Designing a nanobody against a Prevotella transglycosylase

The target is a transglycosylase SLT domain-containing protein from Prevotella, possibly just one domain of it. The nanobody's site is made of helices and loops, mostly toward the end of the target chain. All structures here are computed, and each change in binding is a prediction rather than a measurement.

Target sequence: MMLAFVSTGANAANENDDFDWSPVVDAIIHVESRGNANARNGQYVGVLQMSPTVVKAVNQILKQKGLKRRFSLADRYSVSKSREMFEIFMSYYNPNNSIEKAIRMWKGGTGYSIRATQKYFRKVMQHIDFD

Starting nanobody: QVQLQESGGGLVQPGGSLRLSCSASGSTSGIKPMGWYRQALGKQRELVANIWRGGRTVYIDSVKGRFTISRDNAKNMVYLQMNSLKPEDTAVYFCNAIVRLYPGSDEVEEYWGQGTQVTVSS

This is the structural model for those sequences.
């Protein structure tokens, strides 16, 4: 099942593809898994605790872009591939590169509740380091 | 051992402006981000904006374009310029500082000010 992504679906690719997600992703990894690439919680796997639905969504984005590259479910155990998948996901579902939306959406899906994601958002923000 | 003190709150009409100040004292050399949080009556405390020592800023989407956070590292001051204020901005505003427990640590300590009331009403 997808993370229940309810978007207009046809959004253009993110024009700011050079946005550096690394400090945000580092903080999410800390909160989700403390950097444990082998972490598993039900269907959620790896440093980013990624579901199979996110992998499918990433592959659909790549197909829509006319790219042949595809990710496997096992790629969630790779730190570098998990980071790539995060960036591809955000390029489509978060075209304005909102840090708030990225964090809340990772926890609560595209239909996230601000209330339900407030504790998670605060925790991730505490661990972002831009310095 | 960081002490934070806010000032600059008050009553303002919709569309008005206020500038909040926060001074940090004590063991301030370890502070990484400082920021502003707000808590409306009956609601959860929420982040408004963070600023890192190097000047990078992050805002929640609902205040982007209206609020500006700034920082004077030499004076250990952080400011929040709030423009185009709305009734939804009514809250107690808290200054916040994050300090790593020790150099290279992933663990953090969080420090809070006492808060300053901002009220936006007609």
């Amino acid at each position: 099942m997808m993370l229940a992504f309810v978007s207009t679906g046809a959004n253009a690719a993110n024009e700011n593809d050079d946005f550096d997600w690394s400090p945000v992703v580092d903080a999410i990894i800390h909160v989700e898994s403390r950097g444990n690439a082998n972490a598993r919680n039900g269907q959620y796997v790896g440093v980013l605790q990624m579901s199979p639905t996110v992998v499918k969504a990433v592959n659909q984005i790549l197909k829509q872009k006319g790219l042949k590259r595809r990710f496997s479910l096992a790629d969630r155990y790779s730190v570098s591939k998990s980071r790539e998948m995060f960036e591809i996901f955000m390029s489509y579902y978060n075209p304005n590169n909102s840090i708030e939306k990225a964090i809340r959406m990772w926890k609560g899906g595209t239909g996230y509740s601000i209330r339900a994601t407030q504790k998670y958002f605060r925790k991730v923000m505490q661990h972002i380091d831009f310095d | 051992q960081v002490q934070l003190q806010e000032s600059g709150g008050g009553l303002v009409q919709p569309g008005g402006s206020l500038r909040l100040s926060c001074s940090a004292s004590g063991s301030t050399s370890g502070i990484k981000p400082m920021g502003w949080y707000r808590q409306a009556l009956g609601k959860q405390r929420e982040l408004v904006a963070n600023i890192w020592r190097g000047g990078r800023t992050v805002y929640i989407d609902s205040v982007k374009g209206r609020f500006t956070i700034s920082r004077d590292n030499a004076k250990n001051m952080v400011y929040l310029q709030m423009n185009s204020l709305k009734p939804e901005d009514t809250a107690v505003y808290f200054c916040n500082a994050i300090v790593r427990l020790y150099p290279g640590s992933d663990e953090v300590e969080e420090y809070w000010g006492q808060g300053t009331q901002v009220t936006v009403s007609s």

Numbering runs sequentially along each chain, without an antibody numbering scheme. Residues belong to the nanobody unless identified as the target's, and CDR1, CDR2 and CDR3 are its binding loops. Each mutant is made from and compared with the parent sequence, the best design so far.

What happens on changing lysine 32 to arginine, asparagine 50 to arginine, glycine 54 to phenylalanine and glutamate 107 to asparagine? Computed binding goes down. In CDR2, Arg50 trades packing against target Met125 for a hydrogen bond to its backbone, while Phe54 loses the backbone hydrogen bond to target Asp131. Uncharged Asn107 in CDR3 gives up a salt bridge to target Arg34. These losses may outweigh the gains, and the starting sequence remains the parent.

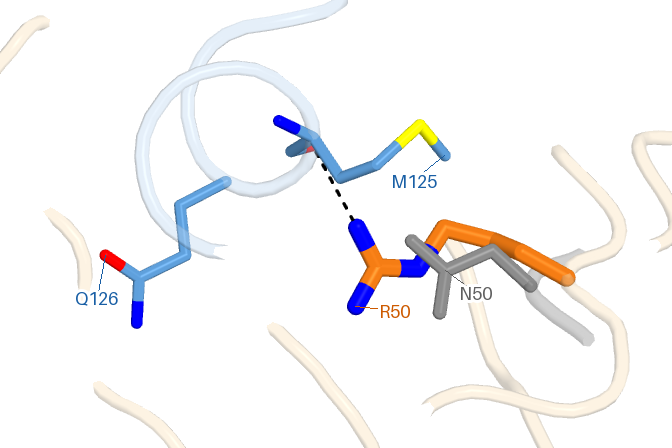
Asparagine 50 to arginine beside target Met125 and Gln126, with the old side chain gray, the new one orange and target residues blue. Throughout, dashed lines are the polar contacts of just the one model drawn; the text counts only contacts that most of the models share.

What about lysine 32 to glycine, isoleucine 98 to proline, aspartate 106 to serine and glutamate 107 to glutamine? This mutant is predicted to weaken binding greatly, and it cannot be placed reliably on the target. In the parent, Asp106 rests against target His30 and Glu107 pairs with target Arg34. Removing both negative charges plausibly loosens this part of CDR3, though glycine and proline could also disturb the loops.

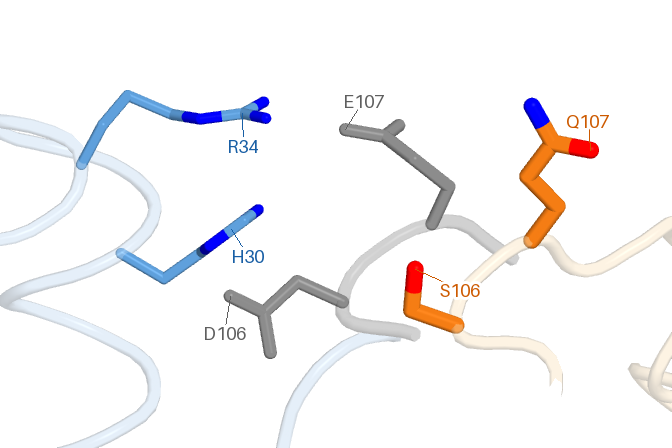
Aspartate 106 to serine and glutamate 107 to glutamine, overlaid on the parent's pose near target His30 and Arg34.

How does the nanobody fare with glycine 54 to lysine, arginine 56 to glutamine, valine 58 to glutamine and glutamate 110 to aspartate? Computed binding falls sharply, leaving the pose uncertain. The parent's Val58, in CDR2, sits against target Ile99, Met125 and Phe130, and Arg56 also leans on that phenylalanine. Polar glutamine seems a poor substitute for valine on this greasy patch, but it is not tested alone.

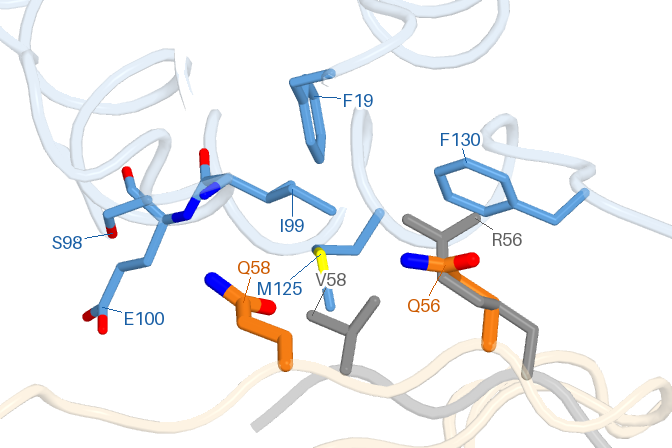
Valine 58 and arginine 56, each to glutamine, near target Ile99, Met125 and Phe130.

What follows from tryptophan 52 to isoleucine, glycine 54 to alanine, aspartate 106 to arginine and glutamate 110 to aspartate? They are predicted to diminish binding severely, and no dependable pose emerges. Trp52 in CDR2 ordinarily lies across target Ile128, Phe130 and Asp131 and hydrogen-bonds to the backbone of that Ile128. Isoleucine has neither its broad ring nor its side-chain donor. Arg106 might also be repelled by target Arg34.

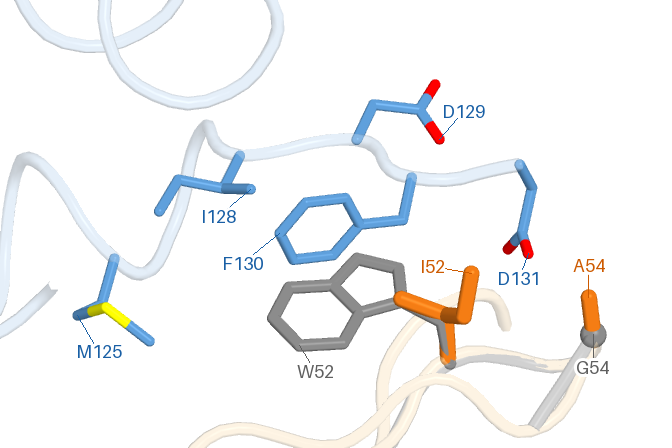
Tryptophan 52 to isoleucine and glycine 54 to alanine, overlaid on the parent's pose near target Ile128, Phe130 and Asp131.

And tryptophan 52 to proline with serine 105 to glycine? Again computed binding drops steeply, with no trustworthy placement. Ser105 in CDR3 has no lasting contact with the target, so suspicion falls mainly on losing the tryptophan. Proline covers far less surface and constrains the backbone.

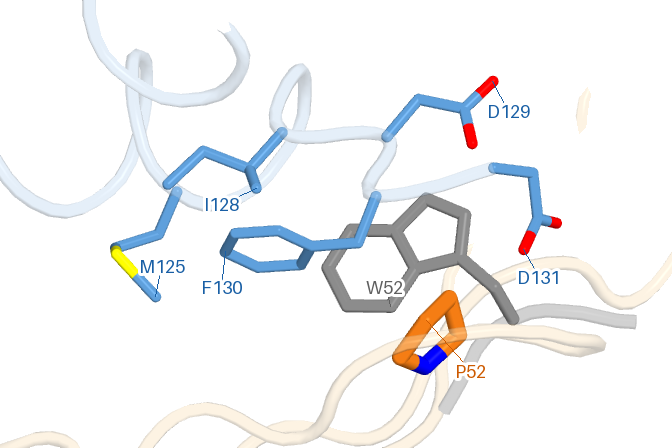
Tryptophan 52 to proline beside target Ile128, Phe130 and Asp131.

What is the effect of arginine 53 to leucine, arginine 56 to glycine, isoleucine 98 to leucine and arginine 100 to leucine? The set is predicted to weaken binding greatly, and the new contacts cannot be read with confidence. Glycine has no side chain to lay against target Phe130, and Leu100 in CDR3 cannot keep arginine's salt bridge to target Asp129. Which mutation matters most is unresolved.

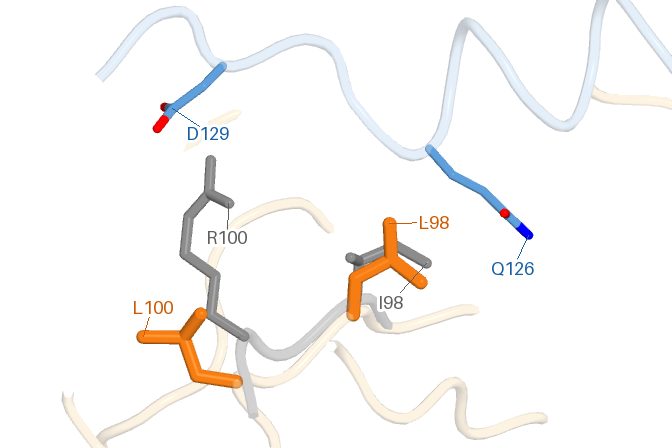
Isoleucine 98 and arginine 100, each to leucine, overlaid on the parent's pose near target Gln126 and Asp129.

How does CDR2 respond to asparagine 50 to aspartate, glycine 54 to leucine, arginine 56 to leucine and valine 58 to isoleucine? Computed binding goes far down, and the pose is unreliable. Asp50 brings a charge to a position that lies against nonpolar target Met125. The other replacements are hydrophobic, but that is no guarantee of fit, and even isoleucine may crowd the space valine fills.

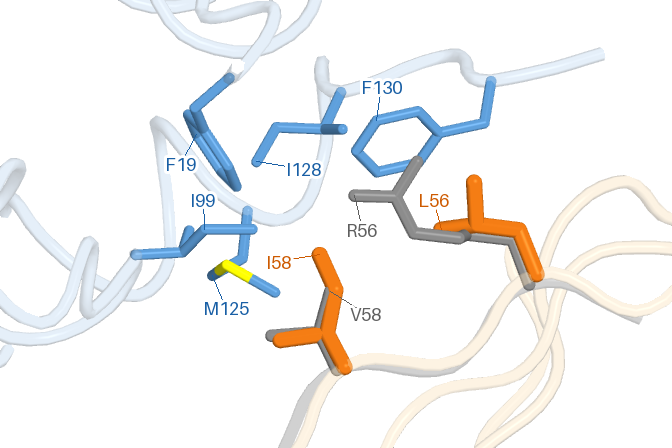
Valine 58 to isoleucine and arginine 56 to leucine near target Ile99, Met125 and Phe130.

What comes of glycine 54 to asparagine, arginine 56 to glycine, valine 58 to leucine and glutamate 110 to asparagine? A large weakening of binding is predicted, without a settled pose. Both Arg56 and Val58 touch target Phe130 in the parent, so deleting one side chain and reshaping the other may spoil that fit. Asn110 in CDR3 also cannot form glutamate's salt bridge to target Arg122.

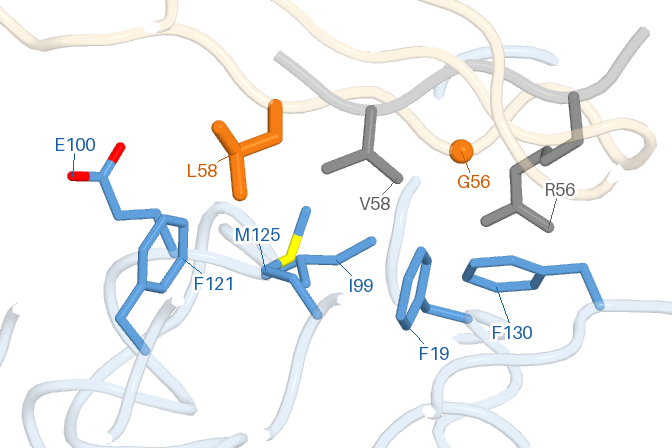
Valine 58 to leucine and arginine 56 to glycine near target Ile99, Met125 and Phe130.

What about arginine 56 to histidine with glutamate 110 to valine? This pair is predicted to strengthen binding, and the mutant becomes the parent sequence. His56 keeps the contact with target Phe130, which its flat ring may suit. Val110 surrenders the salt bridge to target Arg122 and only grazes target Gln126, yet Ile98 now settles against that glutamine and Trp52 reaches target Asp129. The added packing may compensate, though neither mutation can be credited alone.

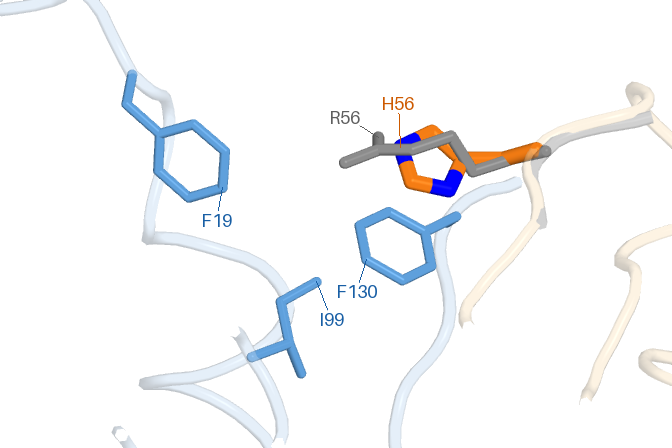
Arginine 56 to histidine near target Phe19, Ile99 and Phe130.

What happens with arginine 53 to serine, arginine 100 to lysine, valine 108 to glutamate and valine 110 to alanine? Computed binding goes down sharply. Ser53 adds a hydrogen bond to target Asp131, but CDR3 loses contact: Glu108 only brushes target His127, where valine sat closely, and Lys100 and Ala110 hold no steady partner. Trp52 also slips off target Asp129. One extra polar contact apparently cannot offset these losses.

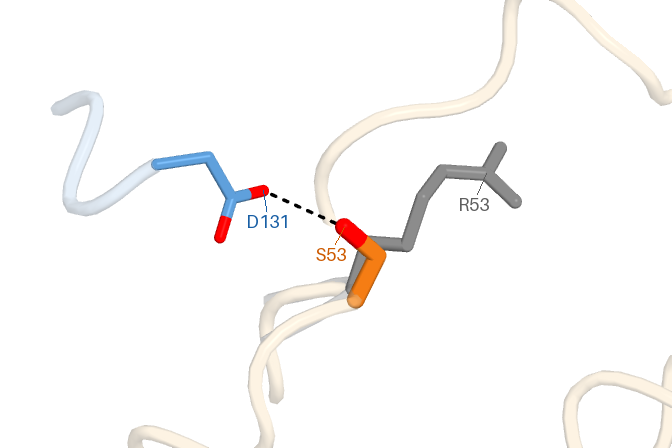
Arginine 53 to serine beside target Asp131.

Where do tryptophan 52 to phenylalanine, glycine 54 to lysine, isoleucine 98 to leucine and aspartate 106 to tyrosine lead? They are predicted to diminish binding greatly, and the nanobody's position becomes doubtful. Phenylalanine is aromatic, but it is smaller than tryptophan and lacks the ring NH that can bond to the backbone of target Ile128. Bulky Tyr106 may also fit poorly against target His30.

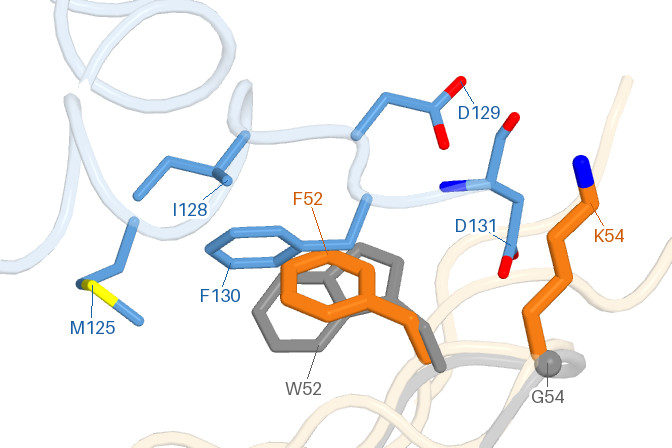
Tryptophan 52 to phenylalanine and glycine 54 to lysine, overlaid on the parent's pose near target Ile128, Phe130 and Asp131.

And asparagine 50 to aspartate, tryptophan 52 to phenylalanine, glycine 54 to proline and isoleucine 98 to proline? Computed binding plunges, with no credible pose. Besides the loss of tryptophan, Pro54 has no backbone NH to donate, which could break the hydrogen bond to target Asp131. Pro98 replaces a side chain that rests on target Gln126.

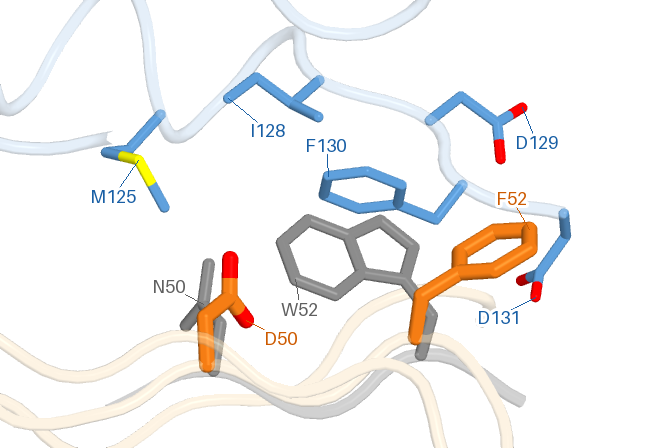
Tryptophan 52 to phenylalanine and asparagine 50 to aspartate, overlaid on the parent's pose near target Met125, Ile128 and Phe130.

What results from proline 33 to threonine, glycine 54 to arginine, isoleucine 98 to valine and valine 110 to aspartate? The combination is predicted to boost binding and becomes the parent sequence. Arg54 keeps the backbone hydrogen bond to target Asp131 and lays its side chain against it. Asp110 restores the salt bridge to target Arg122 and the hydrogen bond to target Gln126, although Val98 eases away from that glutamine.

In CDR1, Thr33 makes no steady contact, but neighboring Lys32 now bonds to the backbone of target Gln126 and Ile128, perhaps because removing proline frees the loop. Asp110 also appears in earlier mutants with much weaker predicted binding, so their other mutations are the likelier culprits.

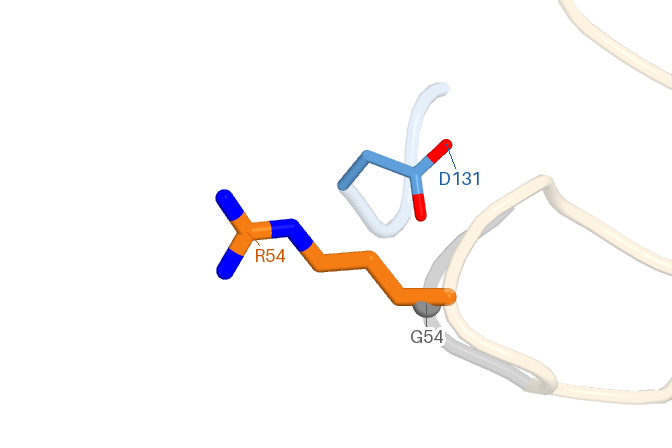
Glycine 54 to arginine beside target Asp131.

What about returning arginine 54 to glycine while changing glutamate 107 to aspartate? Computed binding is essentially unchanged, and the parent stays. Gly54 keeps the backbone hydrogen bond, though both it and Trp52 lose packing against target Asp131. The shorter Asp107 still pairs with target Arg34. Unless the effects cancel, the side chain of Arg54 adds little and either acid serves at 107.

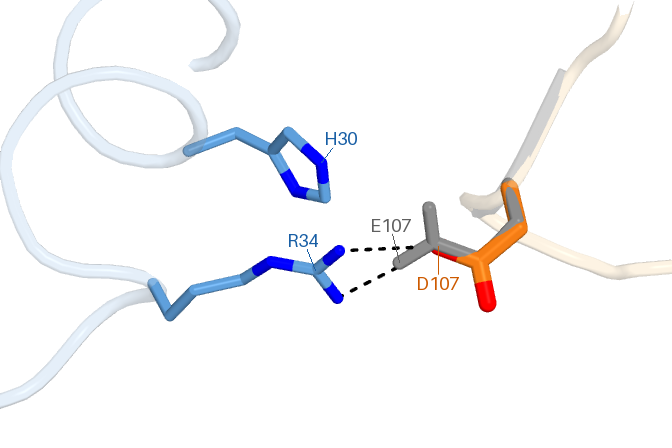
Glutamate 107 to aspartate near target His30 and Arg34.

How does valine 58 to proline with arginine 100 to histidine turn out? It is predicted to weaken binding drastically, and the complex cannot be modelled with confidence. Proline may distort the backbone where valine meets target Ile99, Met125 and Phe130. Histidine, usually uncharged, is unlikely to keep the parent's salt bridge from Arg100 to target Asp129.

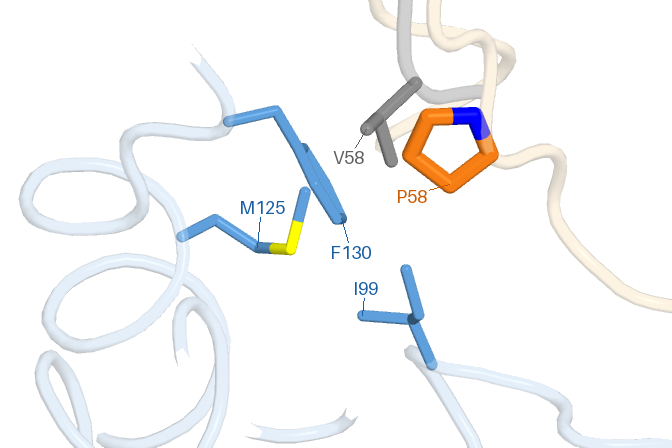
Valine 58 to proline near target Ile99, Met125 and Phe130.

What follows from methionine 34 to isoleucine, valine 99 to threonine, arginine 100 to aspartate and glutamate 109 to tyrosine? Computed binding goes up, and the mutant is kept. None of the new residues contacts the target steadily. The salt bridge to target Asp129 disappears, as do Lys32's hydrogen bonds, while Asp106 gains a backbone hydrogen bond to target His30 and Val108 meets target Gln126. CDR3 may sit better, but the contacts do not fully explain the gain. Since Arg100 is dispensable here, its loss alone is a doubtful explanation for earlier setbacks.

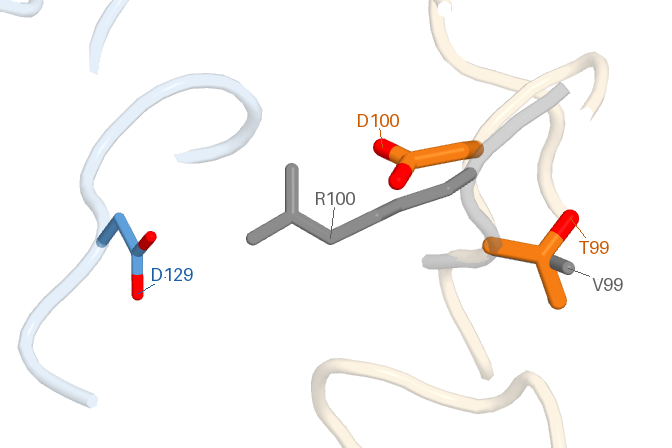
Arginine 100 to aspartate and valine 99 to threonine near target Asp129.

This mutant is the best overall, with a confidently modelled interface and much stronger predicted binding than the start. It carries Thr33, Ile34, Arg54, His56, Val98, Thr99, Asp100, Tyr109 and Asp110.

Final nanobody: QVQLQESGGGLVQPGGSLRLSCSASGSTSGIKTIGWYRQALGKQRELVANIWRRGHTVYIDSVKGRFTISRDNAKNMVYLQMNSLKPEDTAVYFCNAVTDLYPGSDEVYDYWGQGTQVTVSS

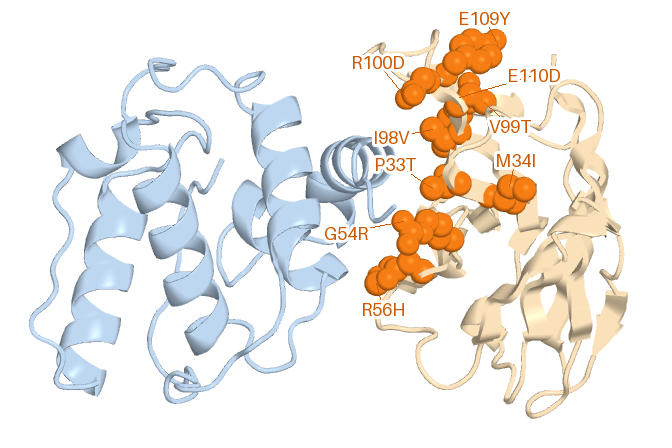
The final complex, with the target pale blue, the nanobody pale orange and side chains that differ from the start as orange spheres.

For this target, the predictions favor a hydrophobic center: Trp52 across target Ile128 and Phe130, compact Val58 against target Ile99, Met125 and Phe130, and His56 alongside. Framework Leu47 and Ile60, never varied, cover target Phe121. Position 54 can be glycine or arginine, each keeping the backbone hydrogen bond to target Asp131. In CDR3, the predictions favor acids at 106 and 107 near target His30 and Arg34, and nonpolar Val108 against target His127. Asp110 suits target Arg122, though valine is tolerated there.

The predictions discourage replacing Trp52 or Val58, putting a charge at 50, or removing the negative charge at 106 or 107. Every such mutant has weaker computed binding, although each also carries other mutations, so the individual causes remain inferences.